Q: The target is a DUF3231 family protein from Cytobacillus.

Target sequence: MTEEKINLSSSELASLWTSYMQNTMSVQFLSYLRETVEDKMISQLVQTACQISEDHIAKLKSIFQQEKIPIPKGFTAEDVNIHAPKVYTDIFMLTYIHHMAKAGMLSYSGFLSLSARKDIRKLFNKTLFATADLFEQSSEIQINKGVFVRSPVIPYPKEIDMVDDKSYFKGLNPFADKRALNAVEISHLHLNFFNNVVGLKLATSFAQMSPRKEVQKICIQGKDISEKHVELFAVTLINNGLQAPIDGDVSITNSTAEVFSDKLILFQLGMLTAAGSGNYATGAAASQRHDLIINYERLAMEVGQYAKDIGNLMVELGYLEQPPGTLDKETLAKNKEKH

Starting binder: GDDDDDDFDFFEFLALLRPLRQVISEFFDKYFNDNNDDDDKKLTEEEAFKVTKKIVEKVAKENGLSDKEKDILQKYVDYAVEEFFKFDGDYYFR

Predicted starting complex, target first:
């Protein structure tokens, strides 16, 4: 007995489409990691990540077919050479999957929160919890291998304090000492530091892979932006007397093999850029010291210019797949035949 | 002068964030897009301060900012420009 199904809402359609694009890209990336990983623990993690994405894609395809929605093009085996020489160290593969799971938890919770149909709610709920388990597994492996990086430990407060002076918000006067960072501000600085470390390594590897000068240039631009932002976040922590995070043993080999298509490269950079912009906005909102807020505003605008450059190049190359859109009402009216 | 940042109002700070974004956006349009078809001819930091000073005057007038508000906006912009040119990545990763 099948229940009568209502049509997908715009939010549900967007969530299915977006997660299809992201997961088809991820499967191609992960299939290369699966072929090149050597460490047994990390190999099992890669296989788990592949299975989560493949299961999600299969359910998305079933839903698109049931609803008679064209399956998006997304990404296919044509976007990866899984037999290419190893570009990423096993530790980087671990770090990448940890980062991917962290970003995925945010995305799937958002998709779930926008879903009304029971089948859609169940889909995103299942993938959200599978992704959270992937994050837990990757964290345990990082701890086991000594590469999990914690934010700085600070002394516990001895009493509850209330802010009693508006100078708590100051930070721009070069002749006055800045107040110490609070734990909330440190948390965001640390998060944004590591997001840029991942972006830096991915952009560097993509610049080595691409045969196109214009793609190489945009990858180098992304590398340079990420290096500058990593330095800013590290120096900000150091100037507050905190240990700057250390960029573990993550490394990229000297291979220049063409592992991923330029379509995949540009899409991955676009995803990182969008996530980075969002994290800077959240950091600005969570920070109270005005110098941090101004920096986040500038960093977000800088990333916004980069996002524009990526989008323009994707359009020029024909790589920007259009999300489902509404019909133009004026065009519909003109096409209506009269008696 | 010497009384310009000792007592600030949180709402005054928030009110200047929109003009700040406007100045930064207009500056980045010039820095990344307008007159630099040649990648090697980017503005220097000194040139950037001159350009952003003009933009601040324009934005302050367009937004009806007081002389005090314009001076504060200029400080925010100067900080943002200084930070933009300060970090090149080489120090941390060398």
């Amino acid at each position: 007995m099948t229940e009568e199904k209502i049509n997908l809402s715009s939010s549900e359609l967007a969530s299915l489409w977006t997660s299809y694009m992201q997961n088809t890209m991820s499967v191609q990336f992960l299939s290369y990691l699966r072929e090149t990983v050597e460490d047994k623990m990390i190999s099992q993690l890669v296989q788990t990540a592949c299975q989560i994405s493949e299961d999600h894609i299969a359910k998305l395809k079933s839903i698109f077919q049931q609803e008679k929605i064209p399956i998006p093009k997304g990404f296919t085996a044509e976007d990866v050479n899984i037999h290419a020489p190893k570009v990423y160290t096993d530790i980087f593969m671990l770090t990448y999957i940890h980062h991917m799971a962290k970003a995925g938890m945010l995305s799937y919770s958002g998709f779930l929160s926008l879903s009304a149909r029971k089948d859609i709610r169940k889909l995103f709920n299942k993938t959200l919890f599978a992704t959270a388990d992937l994050f837990e597994q990757s964290s345990e492996i990082q701890i086991n291998k000594g590469v999990f990086v914690r934010s700085p430990v600070i002394p516990y407060p001895k009493e509850i304090d209330m802010v009693d002076d508006k100078s708590y918000f100051k930070g721009l006067n070069p002749f006055a000492d800045k107040r110490a960072l609070n734990a909330v501000e440190i948390s965001h600085l640390h998060l944004n530091f590591f997001n840029n470390v991942v972006g830096l390594k991915l952009a560097t590897s993509f610049a080595q892979m691409s045969p196109r000068k214009e793609v190489q240039k945009i990858c180098i631009q992304g590398k340079d932006i990420s290096e500058k932002h990593v330095e800013l976040f590290a120096v900000t922590l150091i100037n507050n007397g905190l240990q700057a995070p250390i960029d573990g043993d993550v490394s990229i080999t000297n291979s220049t093999a063409e592992v991923f298509s330029d379509k995949l490269i540009l899409f991955q950079l676009g995803m990182l850029t969008a996530a980075g912009s969002g994290n800077y906005a959240t950091g600005a909102a969570a920070s109270q010291r005005h110098d941090l807020i101004i920096n986040y505003e500038r960093l977000a605008m800088e990333v916004g210019q980069y996002a524009k450059d990526i989008g323009n190049l994707m359009v020029e190359l024909g790589y920007l797949e259009q999300p489902p859109g509404t019909l133009d009402k004026e065009t519909l009216a003109k096409n209506k035949e009269k008696h | 002068g010497d009384d310009d940042d000792d007592d600030f109002d949180f709402f005054e700070f928030l009110a200047l964030l929109r003009p700040l974004r406007q100045v930064i956006s207009e500056f980045f349009d010039k820095y990344f897009n307008d007159n630099n078809d040649d990648d090697d001819k980017k503005l220097t930091e000194e040139e950037a301060f001159k350009v952003t000073k003009k933009i601040v005057e324009k934005v302050a007038k367009e937004n009806g900012l007081s002389d005090k508000e314009k001076d504060i906006l200029q400080k925010y912009v100067d900080y943002a420009v200084e930070e933009f040119f300060k970090f090149d990545g080489d120090y941390y990763f060398r």

All structures and binding effects here are computed, not measured. What does the binder swap F84H do?

A: It brings a large predicted loss, so the start remains the running best. In binder helix 3, F84 lies against target R298 and E302. The smaller, more polar histidine may cover them poorly, but this mutant cannot be placed reliably, so its contacts are unknown.

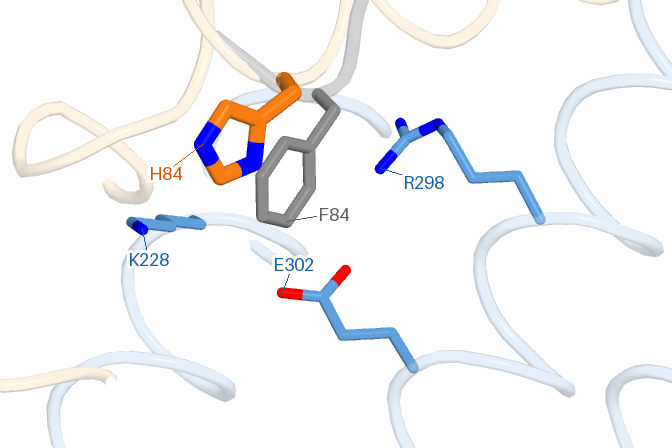
F84H overlaid on the earlier pose near target K228, R298 and E302, with the old side chain gray, the new orange and target residues blue. Here and below, any dashes link polar atoms that lie close in one sampled model; only those that persist from model to model count as bonds in the text.

Q: What about Y79M, in the same helix?

A: The mutant is predicted to bind far more weakly and is dropped. Binder Y79 touches target L172, D291 and I294 and hydrogen-bonds to N295. No dependable pose emerges with methionine, whose flexible chain may be a poor substitute for a flat ring.

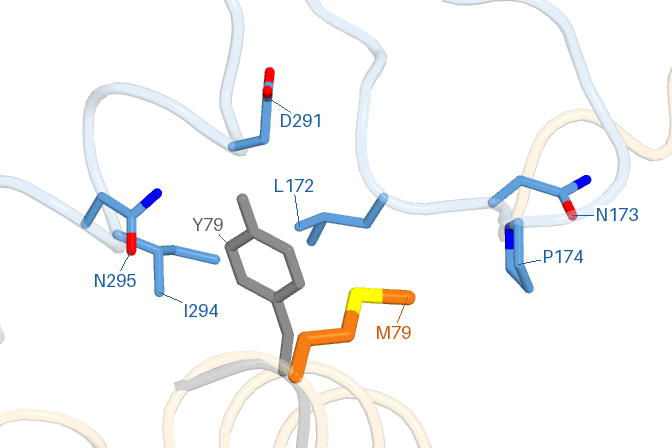
Y79M overlaid on the earlier pose near target L172, D291, I294 and N295.

Q: And Y76M+Y79F?

A: Predicted binding is improved, making this the running best. Binder F79 keeps the ring's packing without the hydrogen bond to target N295, suggesting that the ring matters more than the hydroxyl. Binder M76 holds target I294 but leaves L172, and binder D88 gains a salt bridge to target K228. Neither swap can be credited alone.

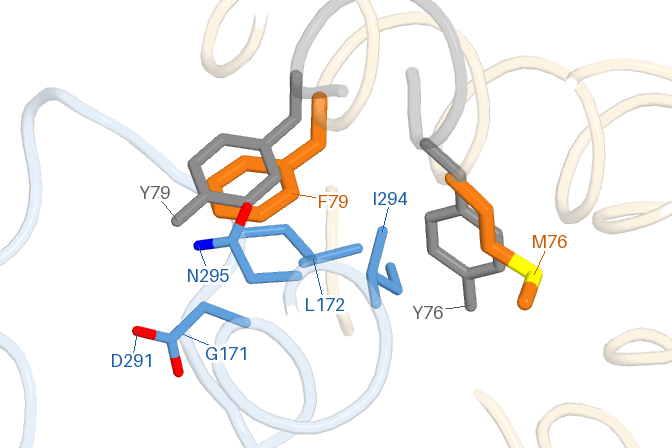
Y76M+Y79F with target L172, D291, I294 and N295.

Q: How does F10H fare, in helix 1?

A: The modelled interaction gets stronger, and H10 is carried forward. Like phenylalanine, histidine rests against target F169, but its polar ring also hydrogen-bonds to target H290, which plausibly explains the gain.

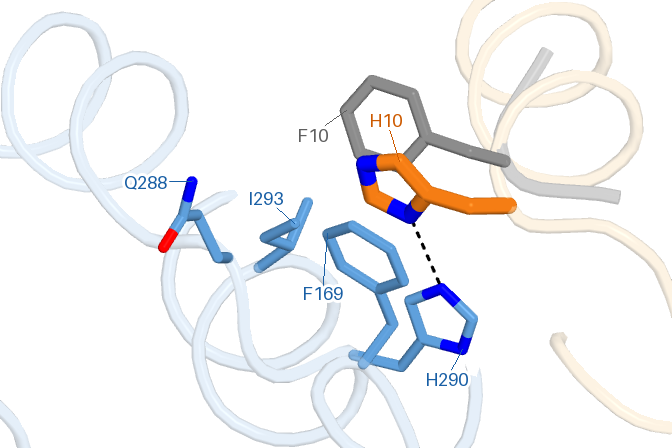
F10H with target F169 and H290.

Q: What happens with A80I+F93I?

A: Predicted binding is greatly reduced, so neither stays. In helix 3, binder A80 only grazes target I294 and R298, whereas isoleucine presses against them, and binder R21, I24 and E83 each lose packing. Loop position 93 has no stable contact either way. Crowding at 80 is a plausible cause, though it is not isolated.

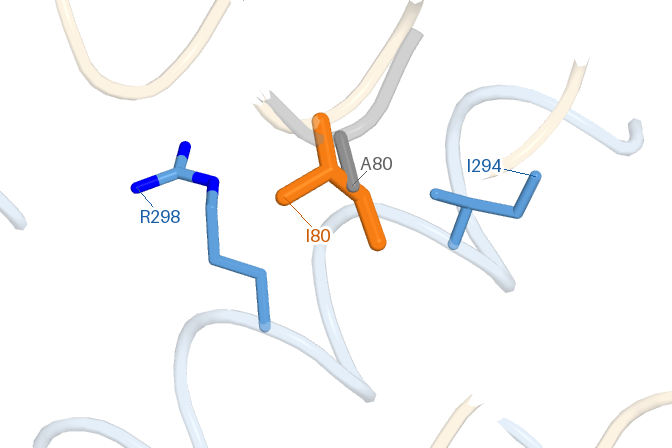
A80I with target I294 and R298.

Q: What does F28I+K75Y do?

A: It is predicted to bind more tightly and becomes the running best. In helix 1, I28 preserves phenylalanine's contacts with target M301, E302 and Q305. In helix 3, where lysine has no lasting partner, Y75 lies against target L172 and hydrogen-bonds to the backbone of N173. This hold on a target loop may be the benefit, but the swaps come together.

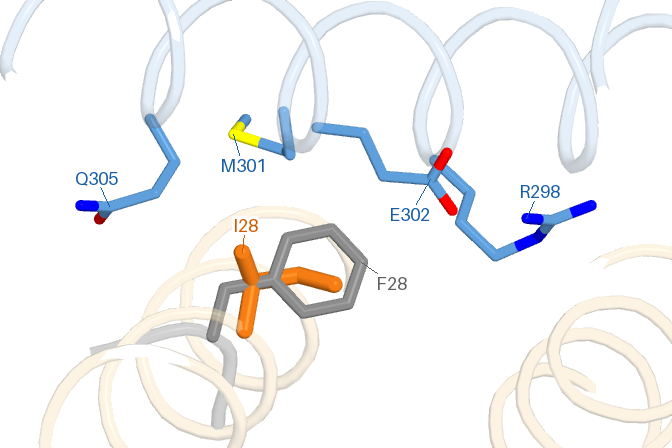
F28I with target M301, E302 and Q305.

Q: And D29E?

A: Predicted binding is essentially unchanged, so D29 stays. This helix 1 aspartate just brushes target Q305 and K308. The longer glutamate forms a salt bridge with K308, but such pairs may add little when water competes for them.

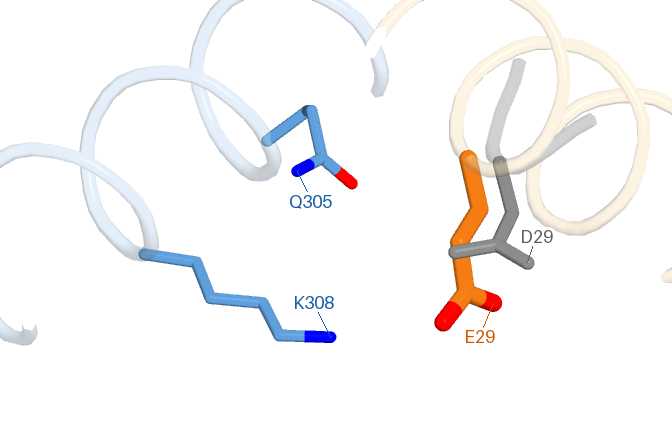
D29E with target Q305 and K308.

Q: What about N36Y, in a binder loop?

A: It is predicted to be tolerated, without a gain, and is not kept. Asparagine has no persistent contact, while tyrosine hydrogen-bonds to target Q221. Pinning down a loop may cost as much as that bond provides.

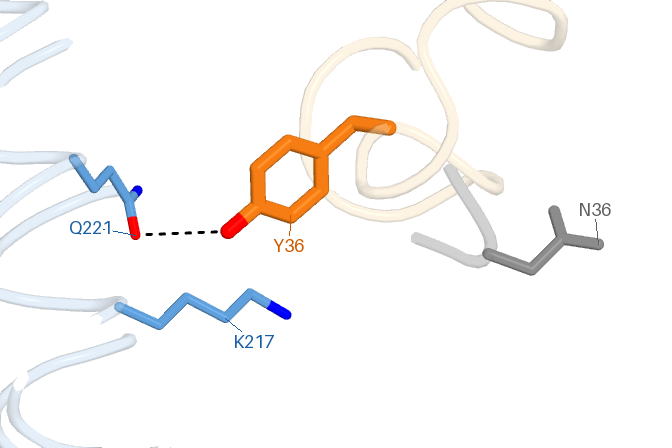
N36Y near target K217 and Q221, with the old binder overlaid on the new pose.

Q: How does I24L compare?

A: The modelled interaction is about as strong, and I24 remains. In helix 1, isoleucine touches target R298 and M301, while leucine touches E297 and R298, apparently an even trade between similar hydrophobic side chains.

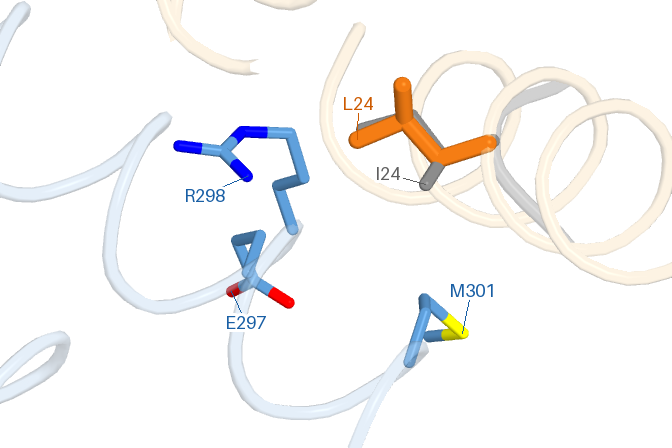
I24L with target E297, R298 and M301.

Q: What does H10F do?

A: It gives a predicted loss, so histidine stays. Phenylalanine still meets target F169 but cannot hydrogen-bond to H290. New polar contacts from binder D4 and D6 to the target loop at K170 to L172 do not compensate, which supports a role for the histidine's bond.

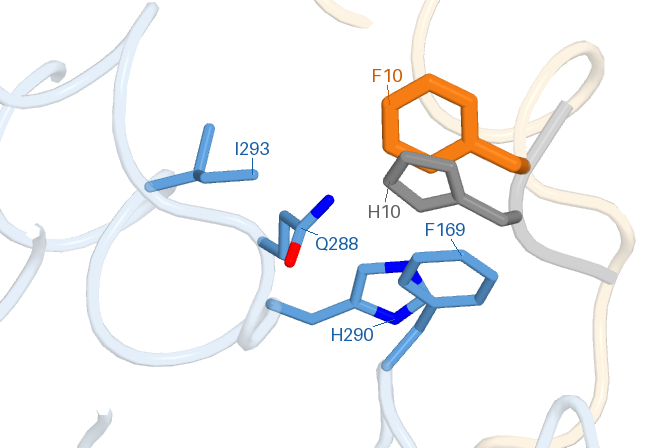
H10F with target F169 and H290.

Q: And L17Y+Y92N?

A: This mutant is predicted to bind more weakly and is set aside. In helix 1, Y17 keeps leucine's contact with target I293 and adds packing and a hydrogen bond to E297. Loop position 92 has no settled contact before or after. However, binder I28 loses target Q305, and binder D37 loses its salt bridge to target K217. The bulkier tyrosine may shift the helix, though either swap could be responsible.

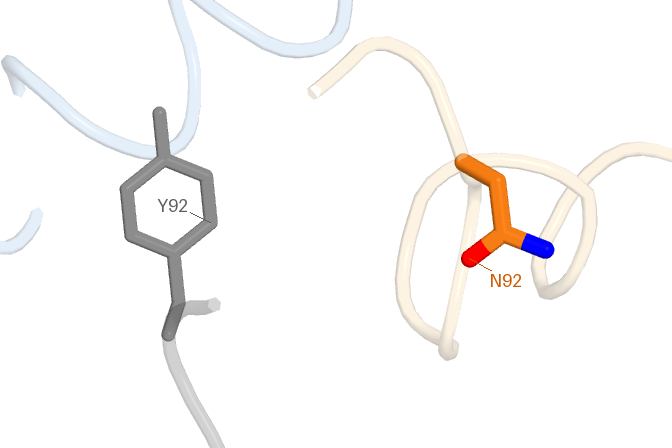
Y92N, with the old binder overlaid on the new pose and no target residue close enough to draw.

Q: What about F79S+D88E?

A: The pair is predicted to be damaging, and the running best stands. Serine gives up the ring's packing on target L172, D291 and I294, merely skimming L172, and binder E83 loses its hydrogen bond to target N295. Further along helix 3, E88 turns a marginal contact with target K228 into a salt bridge. The missing ring probably outweighs that addition.

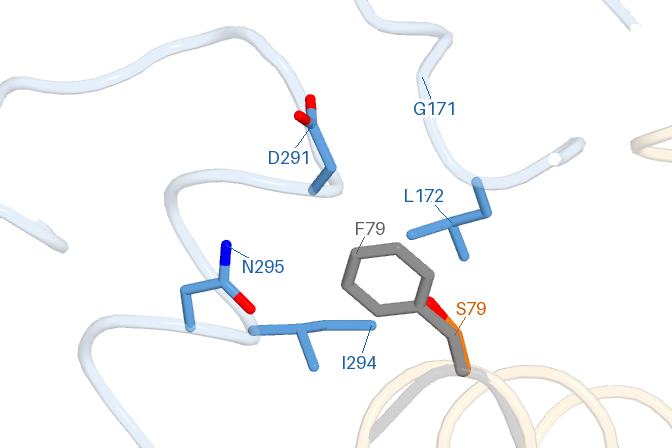
F79S with target L172, D291, I294 and N295.

Q: How does I24V+E83Q fare?

A: The modelled interaction gets weaker, so both are discarded. Binder V24 still touches target R298 and M301, and binder Q83 retains the packing and hydrogen bond with target N295. Elsewhere, binder R21 and N33 lose their contacts with target M301 and Q305, respectively. Lost bulk or charge may matter, but the swapped residues' own contacts do not explain the result.

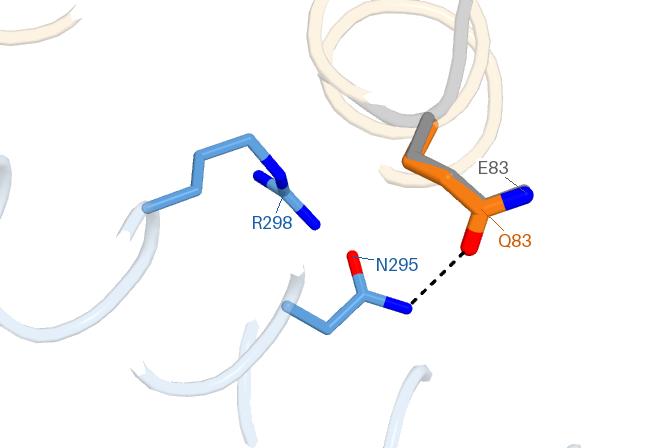
E83Q with target N295 and R298.

Q: And E82R, in helix 3?

A: Predicted binding stays level, so E82 is retained. Glutamate hardly reaches target P174, while arginine rests on it and hydrogen-bonds to the backbone of target L172. The contacts leave it unclear why this brings no benefit.

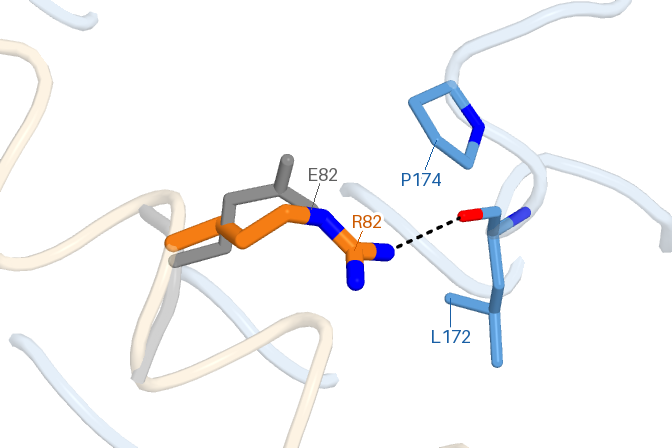
E82R with target L172 and P174.

Q: What happens with L20I+F84K?

A: Predicted binding is reduced, and neither is adopted. Position 20 in helix 1 touches target I294 with either side chain. Binder K84 forms a salt bridge with target E302 but puts a positive charge beside target R298, where phenylalanine packs against both. Together with F84H, this suggests that a nonpolar ring suits the spot, although L20I may contribute.

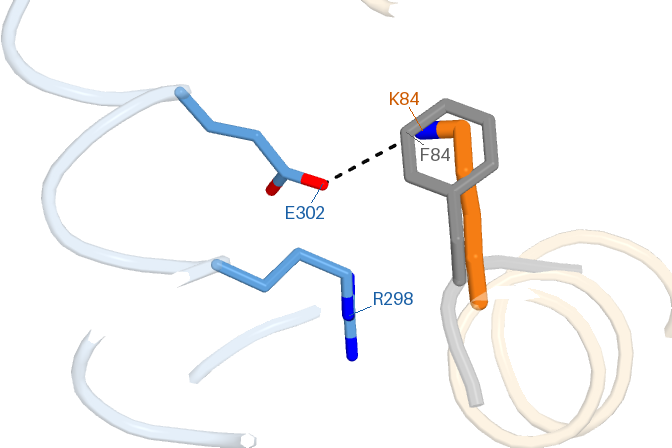
F84K with target R298 and E302.

Q: What does F32M+Y92V do?

A: It makes no clear difference to predicted binding and is not carried forward. In helix 1, methionine takes over phenylalanine's contact with target Q305, so a ring seems unnecessary there. Binder position 92 still has no consistent partner. Binder R21 and N33 lose the same contacts as in I24V+E83Q, suggesting that those are dispensable.

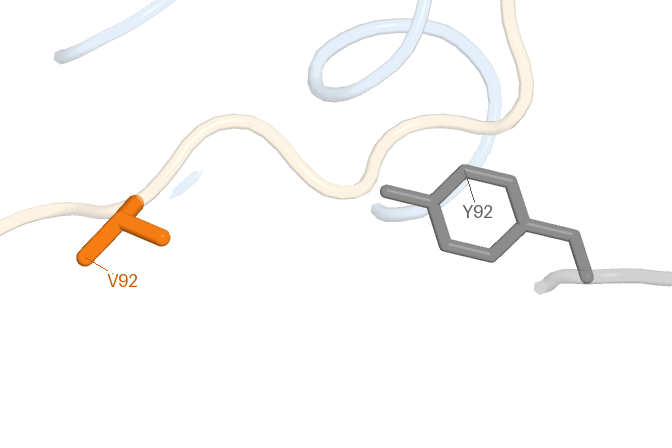
Y92V, with the old binder overlaid on the new pose and no target residue close enough to draw.

Q: Which design is best overall?

A: The one carrying F10H+F28I+K75Y+Y76M+Y79F, which is predicted to bind far more tightly than the start.

Final binder: GDDDDDDFDHFEFLALLRPLRQVISEFIDKYFNDNNDDDDKKLTEEEAFKVTKKIVEKVAKENGLSDKEKDILQYMVDFAVEEFFKFDGDYYFR

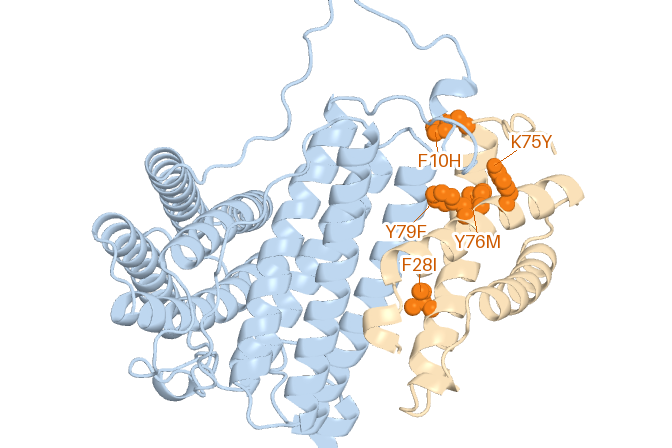
The final complex, with the target pale blue, the binder pale orange and side chains that differ from the start as orange spheres.

Q: What does this target want from a binder?

A: The predictions favor two largely hydrophobic helix faces against the target helix spanning H290 to Q305 and the loop around L172. In binder helix 1, F13, L17, L20, I24 and I28 supply packing, while R21 pairs with target E297. Histidine at binder position 10, bonding to target H290, is the best-supported gain, being tested alone in both directions.

In binder helix 3, they favor an aromatic ring at 79 and phenylalanine at 84. Paired swaps point less firmly to Y75, M76, a small A80 and E83, while the untested F87 covers target E231, L232 and V235.

They argue against removing the ring at binder position 79, putting a polar or positive side chain at 84 and, probably, crowding 80. Extra salt bridges or hydrogen bonds from binder positions 29, 36 and 82 bring no predicted gain.